Shaping an antibody Fv against a Neisseriaceae shikimate kinase

The target, annotated as shikimate kinase and possibly just one domain of it: MEHAERASSLLKLISHPHRLMILCLLAQSERNVTEIVNIIGINQTAVSNHLAKLRAKGVVDYTRYHRILQYRITSPEIFNLLEAMCQVYCATDREAKQ

The starting Fv: VH: QVQLQESGPGLVKPSETLSLTCTVSGGSISFGSWSWVRQPPGKGLEWIGYIIVMVKTNYNPSLKSRLTISVDMSKSQFSLTLSSATAADTAVYYCARLAQSGGIHALDYWGQGTLVTVSS VL: DIVMTQSPLSLPVTPGEPASISCRSSQSLLDSNGNNLLAWYLQKPGQSPQLLIYLASNRFSGVPDRFSGSGSGTDFTLKISRVEAEDVGVYYCMQDLDNRITFGQGTRLEIK

Predicted starting complex, target first:
């Protein structure tokens, strides 16, 4: 029960499209809010709210550089889950063409 | 150190689909940003597009209607297709890694290039 | 699209002399972090382009210190303090500000 609830909580975090995209960007490298906004194209308040939810669950954290917060993934479980999802979703298939 | 290698047919008939593959080695293709650039003989560089894996694709607007960039994680490859090829698509095609964060914002590693000729 | 304009398009240089290449963008390349998203590449004869300078002024790994970049906003310069024979090729500036990469037309550097 405890393991299922923990797994369910993590899956809930990534079920939102924008949170999934944010996590995939952070899996590539550290980024600040402005960089994430520029790539994903949703407003800064929305990005900050998503990051706050992810941080509250221990999935991301930041390092301060002067007045800028650079976020990174800190959960090995989420990183492994994202990689597994990438393997499944990005596998070669017929739809990669017309 | 990341290495990239283009592969695919060097000759394409007009109206057919131009298809190329880039194999990434010495690093993971997961969560990367991967770009295609072309250079017609004797001409300058033209950006084709890039893919940010699991996030988005960005295409050169002049090519967008004919263009697909995709990734095969199991083969560590990303690919380019350009439909309805014409002589104007004759070029050397390069794949390259796009480093968009960590303070670079540049194409830092390039393949050696492969010439594709569109001719009857 | 952001248009990148290089000058000169052809640059004959005597070995040992300095060289300077200009790149001008149709829009400021300064991002919200204060970085200029401008890169310089060299394509030697018969080779793939290679990264020289990123963020307008930072030398990429392995690039000799005779290469330097400067400028901000819309005006950028690549300088070679003393041109060597291996510097022959075409130089390109590139921007990556708005998720749509564009290159300058190229500057051909030749030994005269």

Binder residues carry H: (heavy) or L: (light), numbered sequentially along each chain; unprefixed residues belong to the target. Every structure and outcome here is predicted, not measured.

The site is largely helical. Initially, H:Phe31, H:Met54, H:Val55 and H:Met73 cover a mostly hydrophobic surface that includes Met21, Leu25, Phe79, Leu82 and Cys86. Hydrogen bonds reach Gln28, Ser29, Asn32, Asn38 and Ile39. Each trial mutates the running best, beginning with this design.

Problem. True or false: H:p.Val53Ile, H:p.Ala99Arg and H:p.Gly103Lys cost predicted binding. H:Val53 grazes Cys24, Cys86 and Cys90; the others make no steady contact.

Solution. False; predicted binding improves, and all three carry forward. H:Ile53 only brushes Cys24 and Cys86, and neither basic residue holds a contact. However, H:Gln100 and H:Gly102 gain backbone hydrogen bonds to Arg31 and Glu35, and L:Asn33 packs against Thr34. Perhaps CDR-H3 settles better.

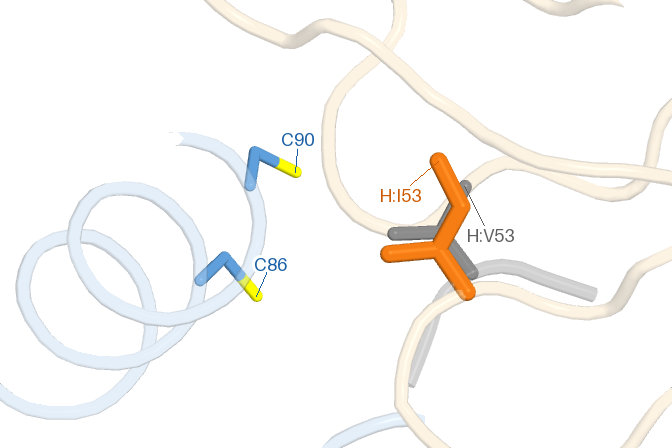
H:p.Val53Ile near Cys86 and Cys90, with the old side chain gray, the new orange and target residues blue. Only one of the repeated predictions is pictured each time, with dashes for its possible hydrogen bonds; only those that persist from model to model count as bonds in the text.

Problem. Is binding impaired by H:p.Phe31Asn, H:p.Met54Tyr, H:p.Ser101Asp and L:p.Asn33Gln? H:Phe31 lies against Ala27, Gln28, Phe79, Leu82 and Glu83, and H:Met54 against Cys24, Cys86 and Tyr89. H:Ser101 skims Ser29 through Arg31 and Glu35; L:Asn33 meets Thr34.

Solution. Yes, severely in the prediction, which finds no reliable pose. Replacing a well-packed ring with a small amide is one plausible cause.

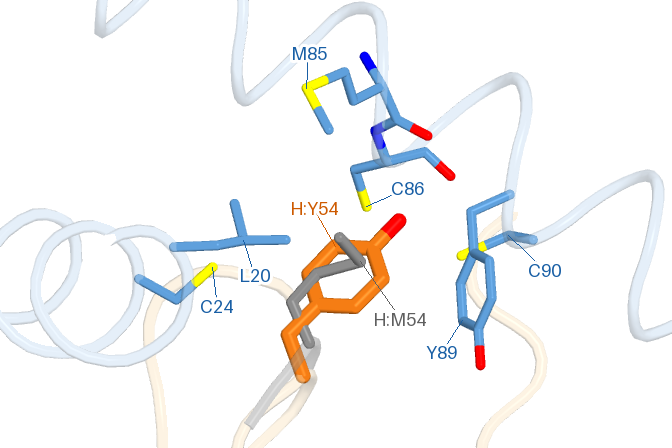
H:p.Met54Tyr among Cys24, Cys86, Tyr89 and Cys90.

Problem. Do H:p.Gly32Ser, H:p.Gln100Glu and H:p.Ser101Asn help or hurt? H:Gly32 grazes Gln28, H:Gln100 has its backbone bond to Arg31, and H:Ser101 skims the Ser29 loop.

Solution. They hurt predicted binding. H:Ser32 gains a backbone bond to Gln28 and H:Asn101 packs against Ser29, but H:Phe31 loses its own Gln28 bond and H:Glu100 merely brushes Arg31 and Ile39. The losses apparently outweigh the gains.

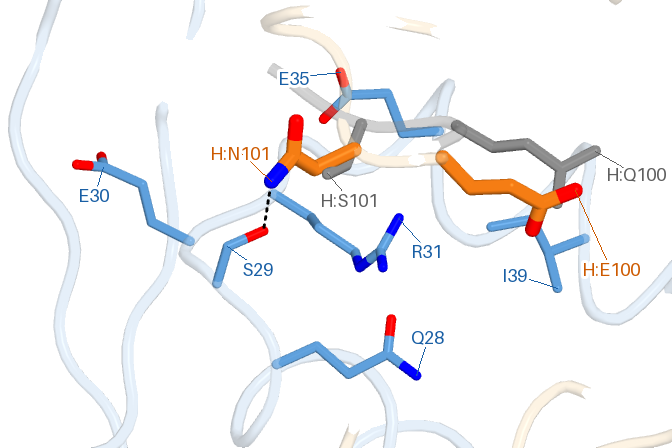
H:p.Ser101Asn and H:p.Gln100Glu near Ser29, Arg31 and Ile39.

Problem. Where does a variant with H:p.Ser33Thr, H:p.Lys56Val and H:p.Gly102Tyr stand against the running best? The old residues hydrogen-bond to Gln28, the Ile39 backbone and Glu35, respectively.

Solution. Ahead in predicted binding, so it becomes the running best. H:Thr33 keeps the Gln28 bond, while H:Tyr102 keeps the backbone bond and adds packing against Gln70. That added surface may offset H:Val56 only grazing Ile39 and L:Asn33 losing its packing on Thr34.

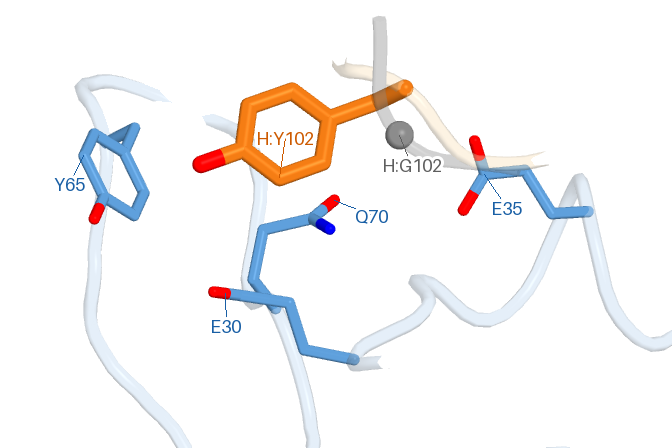
H:p.Gly102Tyr near Glu35, Tyr65 and Gln70.

Problem. Are H:p.Ile52Asp, H:p.Ser101Arg, H:p.Tyr102Trp and L:p.Ser32Asp a good idea or a bad one? H:Ile52 lightly touches Leu25, Gln28 and Ile39, and L:Ser32 grazes Thr34. H:Ser101 borders the Ser29 loop, and H:Tyr102 holds Glu35 and Gln70.

Solution. A bad idea; predicted binding collapses, with no dependable pose. A charge beside Leu25 could be costly, as could extra bulk in CDR-H3.

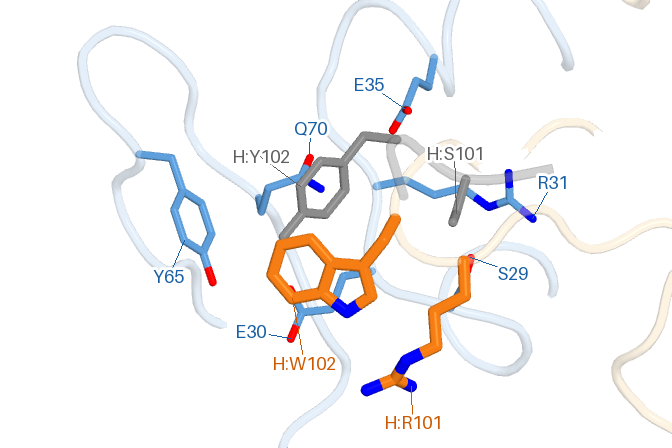
H:p.Tyr102Trp and H:p.Ser101Arg near Glu30, Arg31, Glu35 and Gln70.

Problem. True or false: H:p.Val55Leu, H:p.Ser101His and L:p.Asn99Phe cost predicted binding. H:Val55 packs against Met21 and Leu25, H:Ser101 skims the Ser29 loop, and L:Asn99 bonds to the Asn38 backbone.

Solution. True; the predicted loss is large and the pose uncertain. Every replacement is bigger, suggesting crowding, and phenylalanine's side chain cannot supply asparagine's hydrogen bond.

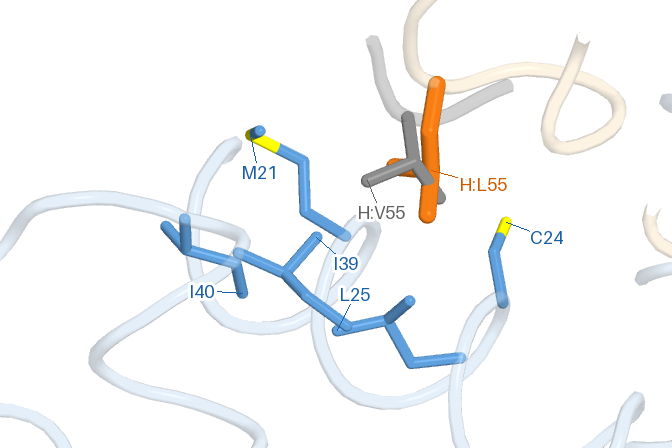
H:p.Val55Leu near Met21, Leu25 and Ile39.

Problem. Is binding impaired by H:p.Thr33Val, H:p.Met54Ile and H:p.Lys103Asn? H:Thr33 bonds to Gln28, H:Met54 contacts Leu20, Cys24, Cys86, Tyr89 and Cys90, and H:Lys103 now forms a salt bridge with Glu30.

Solution. Yes, predicted binding falls sharply. H:Val33, lacking a hydroxyl, loses the Gln28 bond, and H:Phe31 loses its bond there too. H:Ile54 no longer packs against Tyr89 or Cys90, and neutral H:Asn103 gives up the salt bridge. New packing of H:Lys64 against Glu95 apparently cannot compensate.

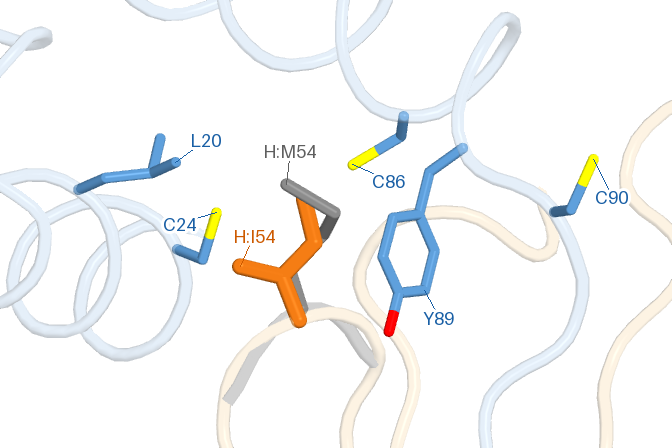
H:p.Met54Ile among Leu20, Cys24, Cys86, Tyr89 and Cys90.

Problem. Do H:p.Gln100Asn, L:p.Leu37Val, L:p.Asp96Ser and L:p.Asp98Asn help or hurt? H:Gln100 makes a backbone bond to Arg31; the light-chain residues have no stable contact.

Solution. They help predicted binding, and all four carry forward. H:Asn100 keeps the backbone bond and adds another hydrogen bond to Arg31. Of the others, only L:Asn98 brushes the target, at Asn38. The shorter amide may fit better, or removing acids may ease repulsion from the target's glutamates.

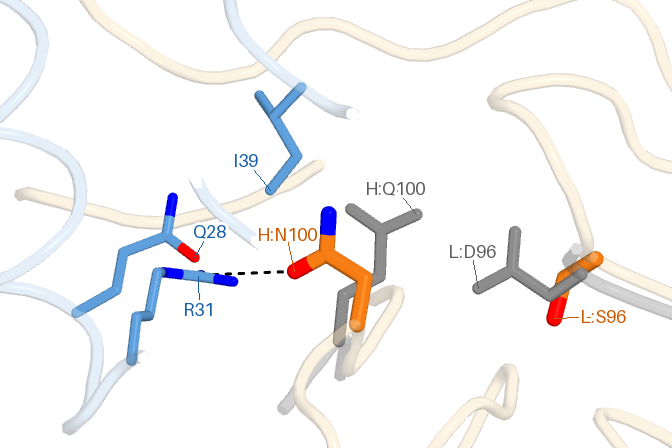
H:p.Gln100Asn and L:p.Asp96Ser, shown with Gln28, Arg31 and Ile39.

Problem. Where do H:p.Phe31Arg, H:p.Gly32Ser, H:p.Met54Asn and L:p.Ser32Thr leave the binder? H:Phe31 and H:Met54 cover the hydrophobic surface, H:Gly32 now has a backbone bond to Gln28, and L:Ser32 grazes Thr34.

Solution. Far behind the running best in predicted binding, without a trustworthy pose. Polar replacements probably suit the Phe79, Leu82 and Cys86 surface poorly.

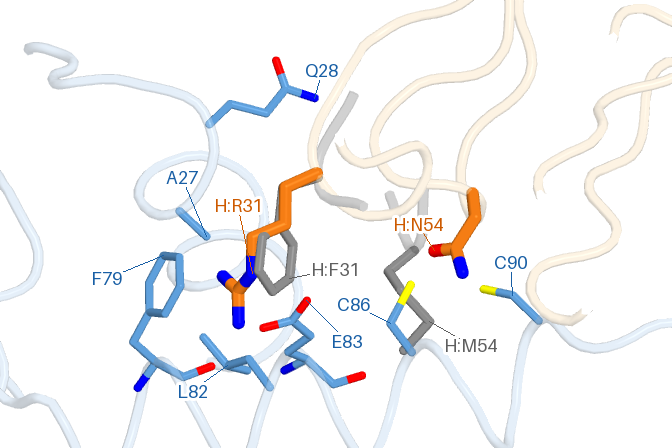
H:p.Phe31Arg and H:p.Met54Asn, laid onto the earlier design's pose near Phe79, Leu82 and Cys86.

Problem. Good idea or bad: H:p.Tyr102Asp, L:p.Ser96Asn and L:p.Asn98Gln? H:Tyr102 engages Glu35 and Gln70, L:Ser96 has no steady partner, and L:Asn98 brushes Asn38.

Solution. Bad; predicted binding drops. None of the new residues holds a contact, and H:Asn100 loses its added Arg31 bond, although H:Ile52 now packs against Leu25 and L:Asn33 bonds to Glu35. Aspartate lacks the ring's surface and may be repelled by Glu35.

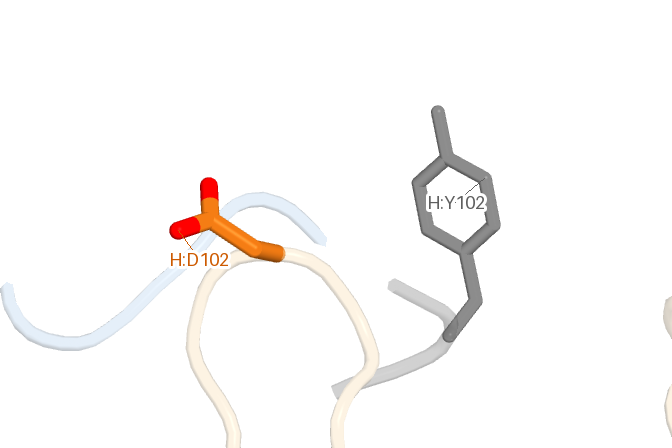
H:p.Tyr102Asp, with the old binder laid onto the new pose and no target residue close enough to draw.

Problem. True or false: H:p.Ser28Gly, H:p.Tyr102Met and L:p.Asn99Glu cost predicted binding. H:Ser28 grazes Glu83, H:Tyr102 holds Glu35 and Gln70, and L:Asn99 bonds to the Asn38 backbone.

Solution. True, by a wide predicted margin. H:Gly28 loses contact. H:Met102 packs against Glu35 and Gln70 without the backbone bond, L:Glu99 only brushes Asn38, and H:Asn100 loses its added Arg31 bond. Lost hydrogen bonds likely outweigh new packing of H:Val71 against Cys90.

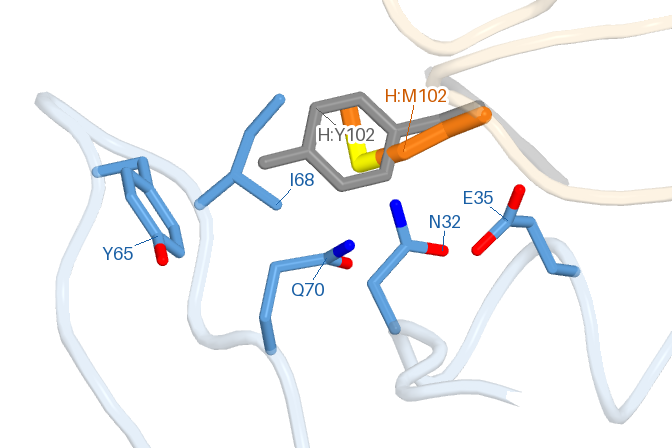
H:p.Tyr102Met near Glu35, Tyr65 and Gln70.

Problem. Is binding impaired by H:p.Ser30Arg, H:p.Phe31Tyr, H:p.Val55Thr and H:p.Val56Met? H:Ser30 grazes Glu83, H:Phe31 sits against Phe79 and Leu82, H:Val55 covers Met21 and Leu25, and H:Val56 skims Ile39.

Solution. Yes, heavily in the prediction, and no pose is convincing. Tyrosine and threonine both bring hydroxyls to hydrophobic contacts, where burial may be costly.

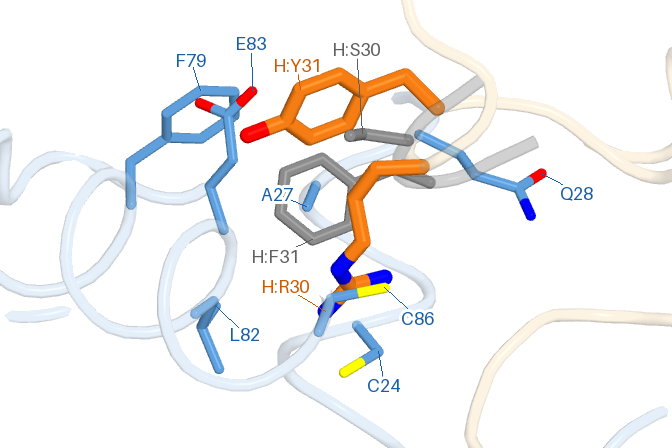
H:p.Phe31Tyr and H:p.Ser30Arg, laid onto the earlier design's pose near Phe79, Leu82 and Glu83.

Problem. Do H:p.Thr33Gly, H:p.Ile52Thr and H:p.Ser101Phe help or hurt? H:Thr33 bonds to Gln28, H:Ile52 lightly touches Leu25, Gln28 and Ile39, and H:Ser101 borders the Ser29 loop.

Solution. They hurt predicted binding badly, leaving the pose unresolved. Glycine removes the hydroxyl facing Gln28, and phenylalanine may not fit where serine does.

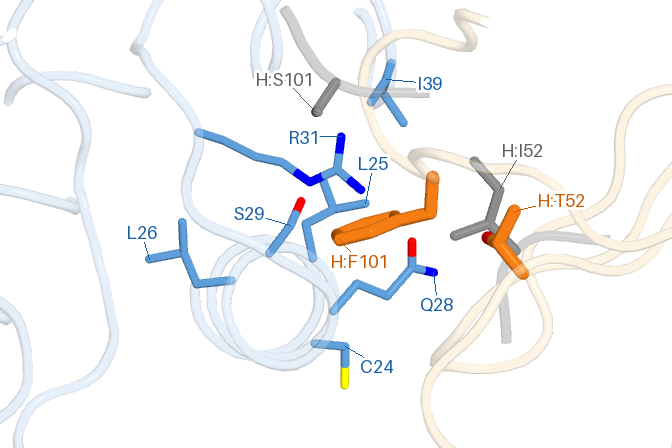
H:p.Ser101Phe and H:p.Ile52Thr, laid onto the earlier design's pose near Leu25, Ser29 and Arg31.

Problem. Where does a variant with H:p.Phe31Leu, H:p.Ile52His, H:p.Ser101Asp and H:p.Lys103Asn stand? H:Phe31 packs from Ala27 across to Glu83, H:Ile52 grazes Leu25, H:Ser101 skims Glu30 and its neighbors, and H:Lys103 pairs with Glu30.

Solution. Far behind in predicted binding, with no credible pose. Adding an acid near Glu30 while removing its lysine partner may contribute.

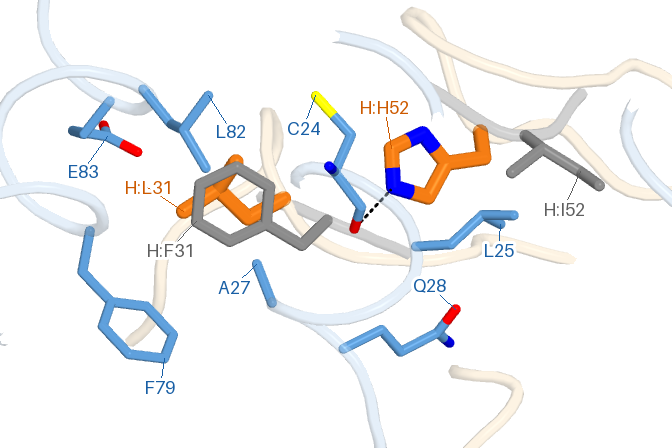
H:p.Phe31Leu and H:p.Ile52His near Leu25, Gln28, Phe79 and Leu82.

Problem. Are H:p.Ser30Thr, H:p.Phe31Leu, H:p.Asn100Asp and L:p.Ser32Tyr a good idea? The serines graze Glu83 and Thr34, respectively. H:Phe31 packs against Phe79 and its surroundings and bonds to Gln28; H:Asn100 bonds to Arg31.

Solution. No; predicted binding drops despite new contacts. H:Thr30 packs against Glu83 and Cys86 and bonds to Gln87, H:Asp100 forms a salt bridge with Arg31, and L:Tyr32 packs against Thr34. But H:Leu31 shifts toward Cys24 and Cys86, losing Ala27, Gln28 and Phe79. H:Tyr102 also loses its Glu35 bond, and L:Asp31 approaches that like charge. These costs probably dominate.

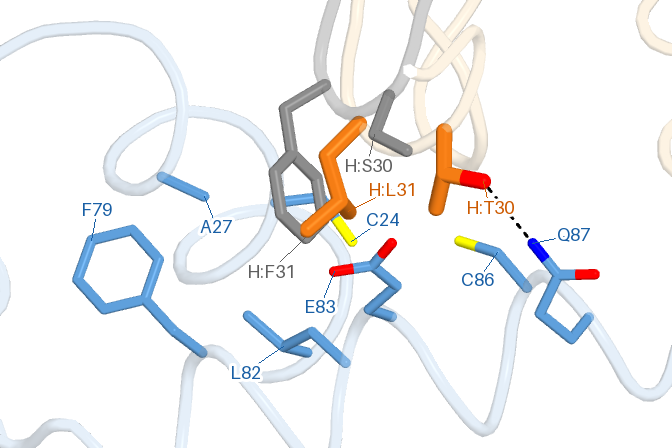
H:p.Phe31Leu and H:p.Ser30Thr near Phe79, Leu82, Cys86 and Gln87.

The overall best comes from the eighth trial and retains the mutations of the first and fourth. It is predicted to bind far better than the start, with moderate confidence in its interface.

Its sequence: VH: QVQLQESGPGLVKPSETLSLTCTVSGGSISFGTWSWVRQPPGKGLEWIGYIIIMVVTNYNPSLKSRLTISVDMSKSQFSLTLSSATAADTAVYYCARLRNSYKIHALDYWGQGTLVTVSS VL: DIVMTQSPLSLPVTPGEPASISCRSSQSLLDSNGNNVLAWYLQKPGQSPQLLIYLASNRFSGVPDRFSGSGSGTDFTLKISRVEAEDVGVYYCMQSLNNRITFGQGTRLEIK

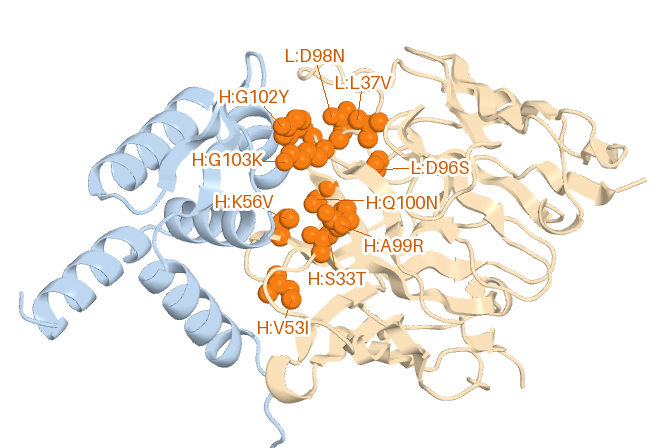
The final complex, with the target pale blue, the binder pale orange and side chains differing from the start as orange spheres.

Because mutations come in groups, individual preferences remain inferences. On the hydrophobic surface, the predictions favor H:Phe31 against Phe79 and Leu82, flexible H:Met54 reaching Tyr89 and Cys90, and compact H:Val55 on Met21 and Leu25, with framework H:Met73 alongside Cys86 and Cys90.

On the polar side, they favor the H:Thr33 hydroxyl and backbone bonds from H:Phe31 and H:Gly32 at Gln28, the H:Asn100 amide at Arg31, the H:Tyr102 ring at Gln70, positive H:Lys103 at Glu30, and L:Asn99 at the Asn38 backbone.

They disfavor polar replacements on the hydrophobic surface or at H:Ile52, anything larger than serine at H:Ser101, and added acids in CDR-H3. New contacts gained at the expense of the hydrogen bonds to Gln28, Arg31 or Glu35 do not pay off in these predictions.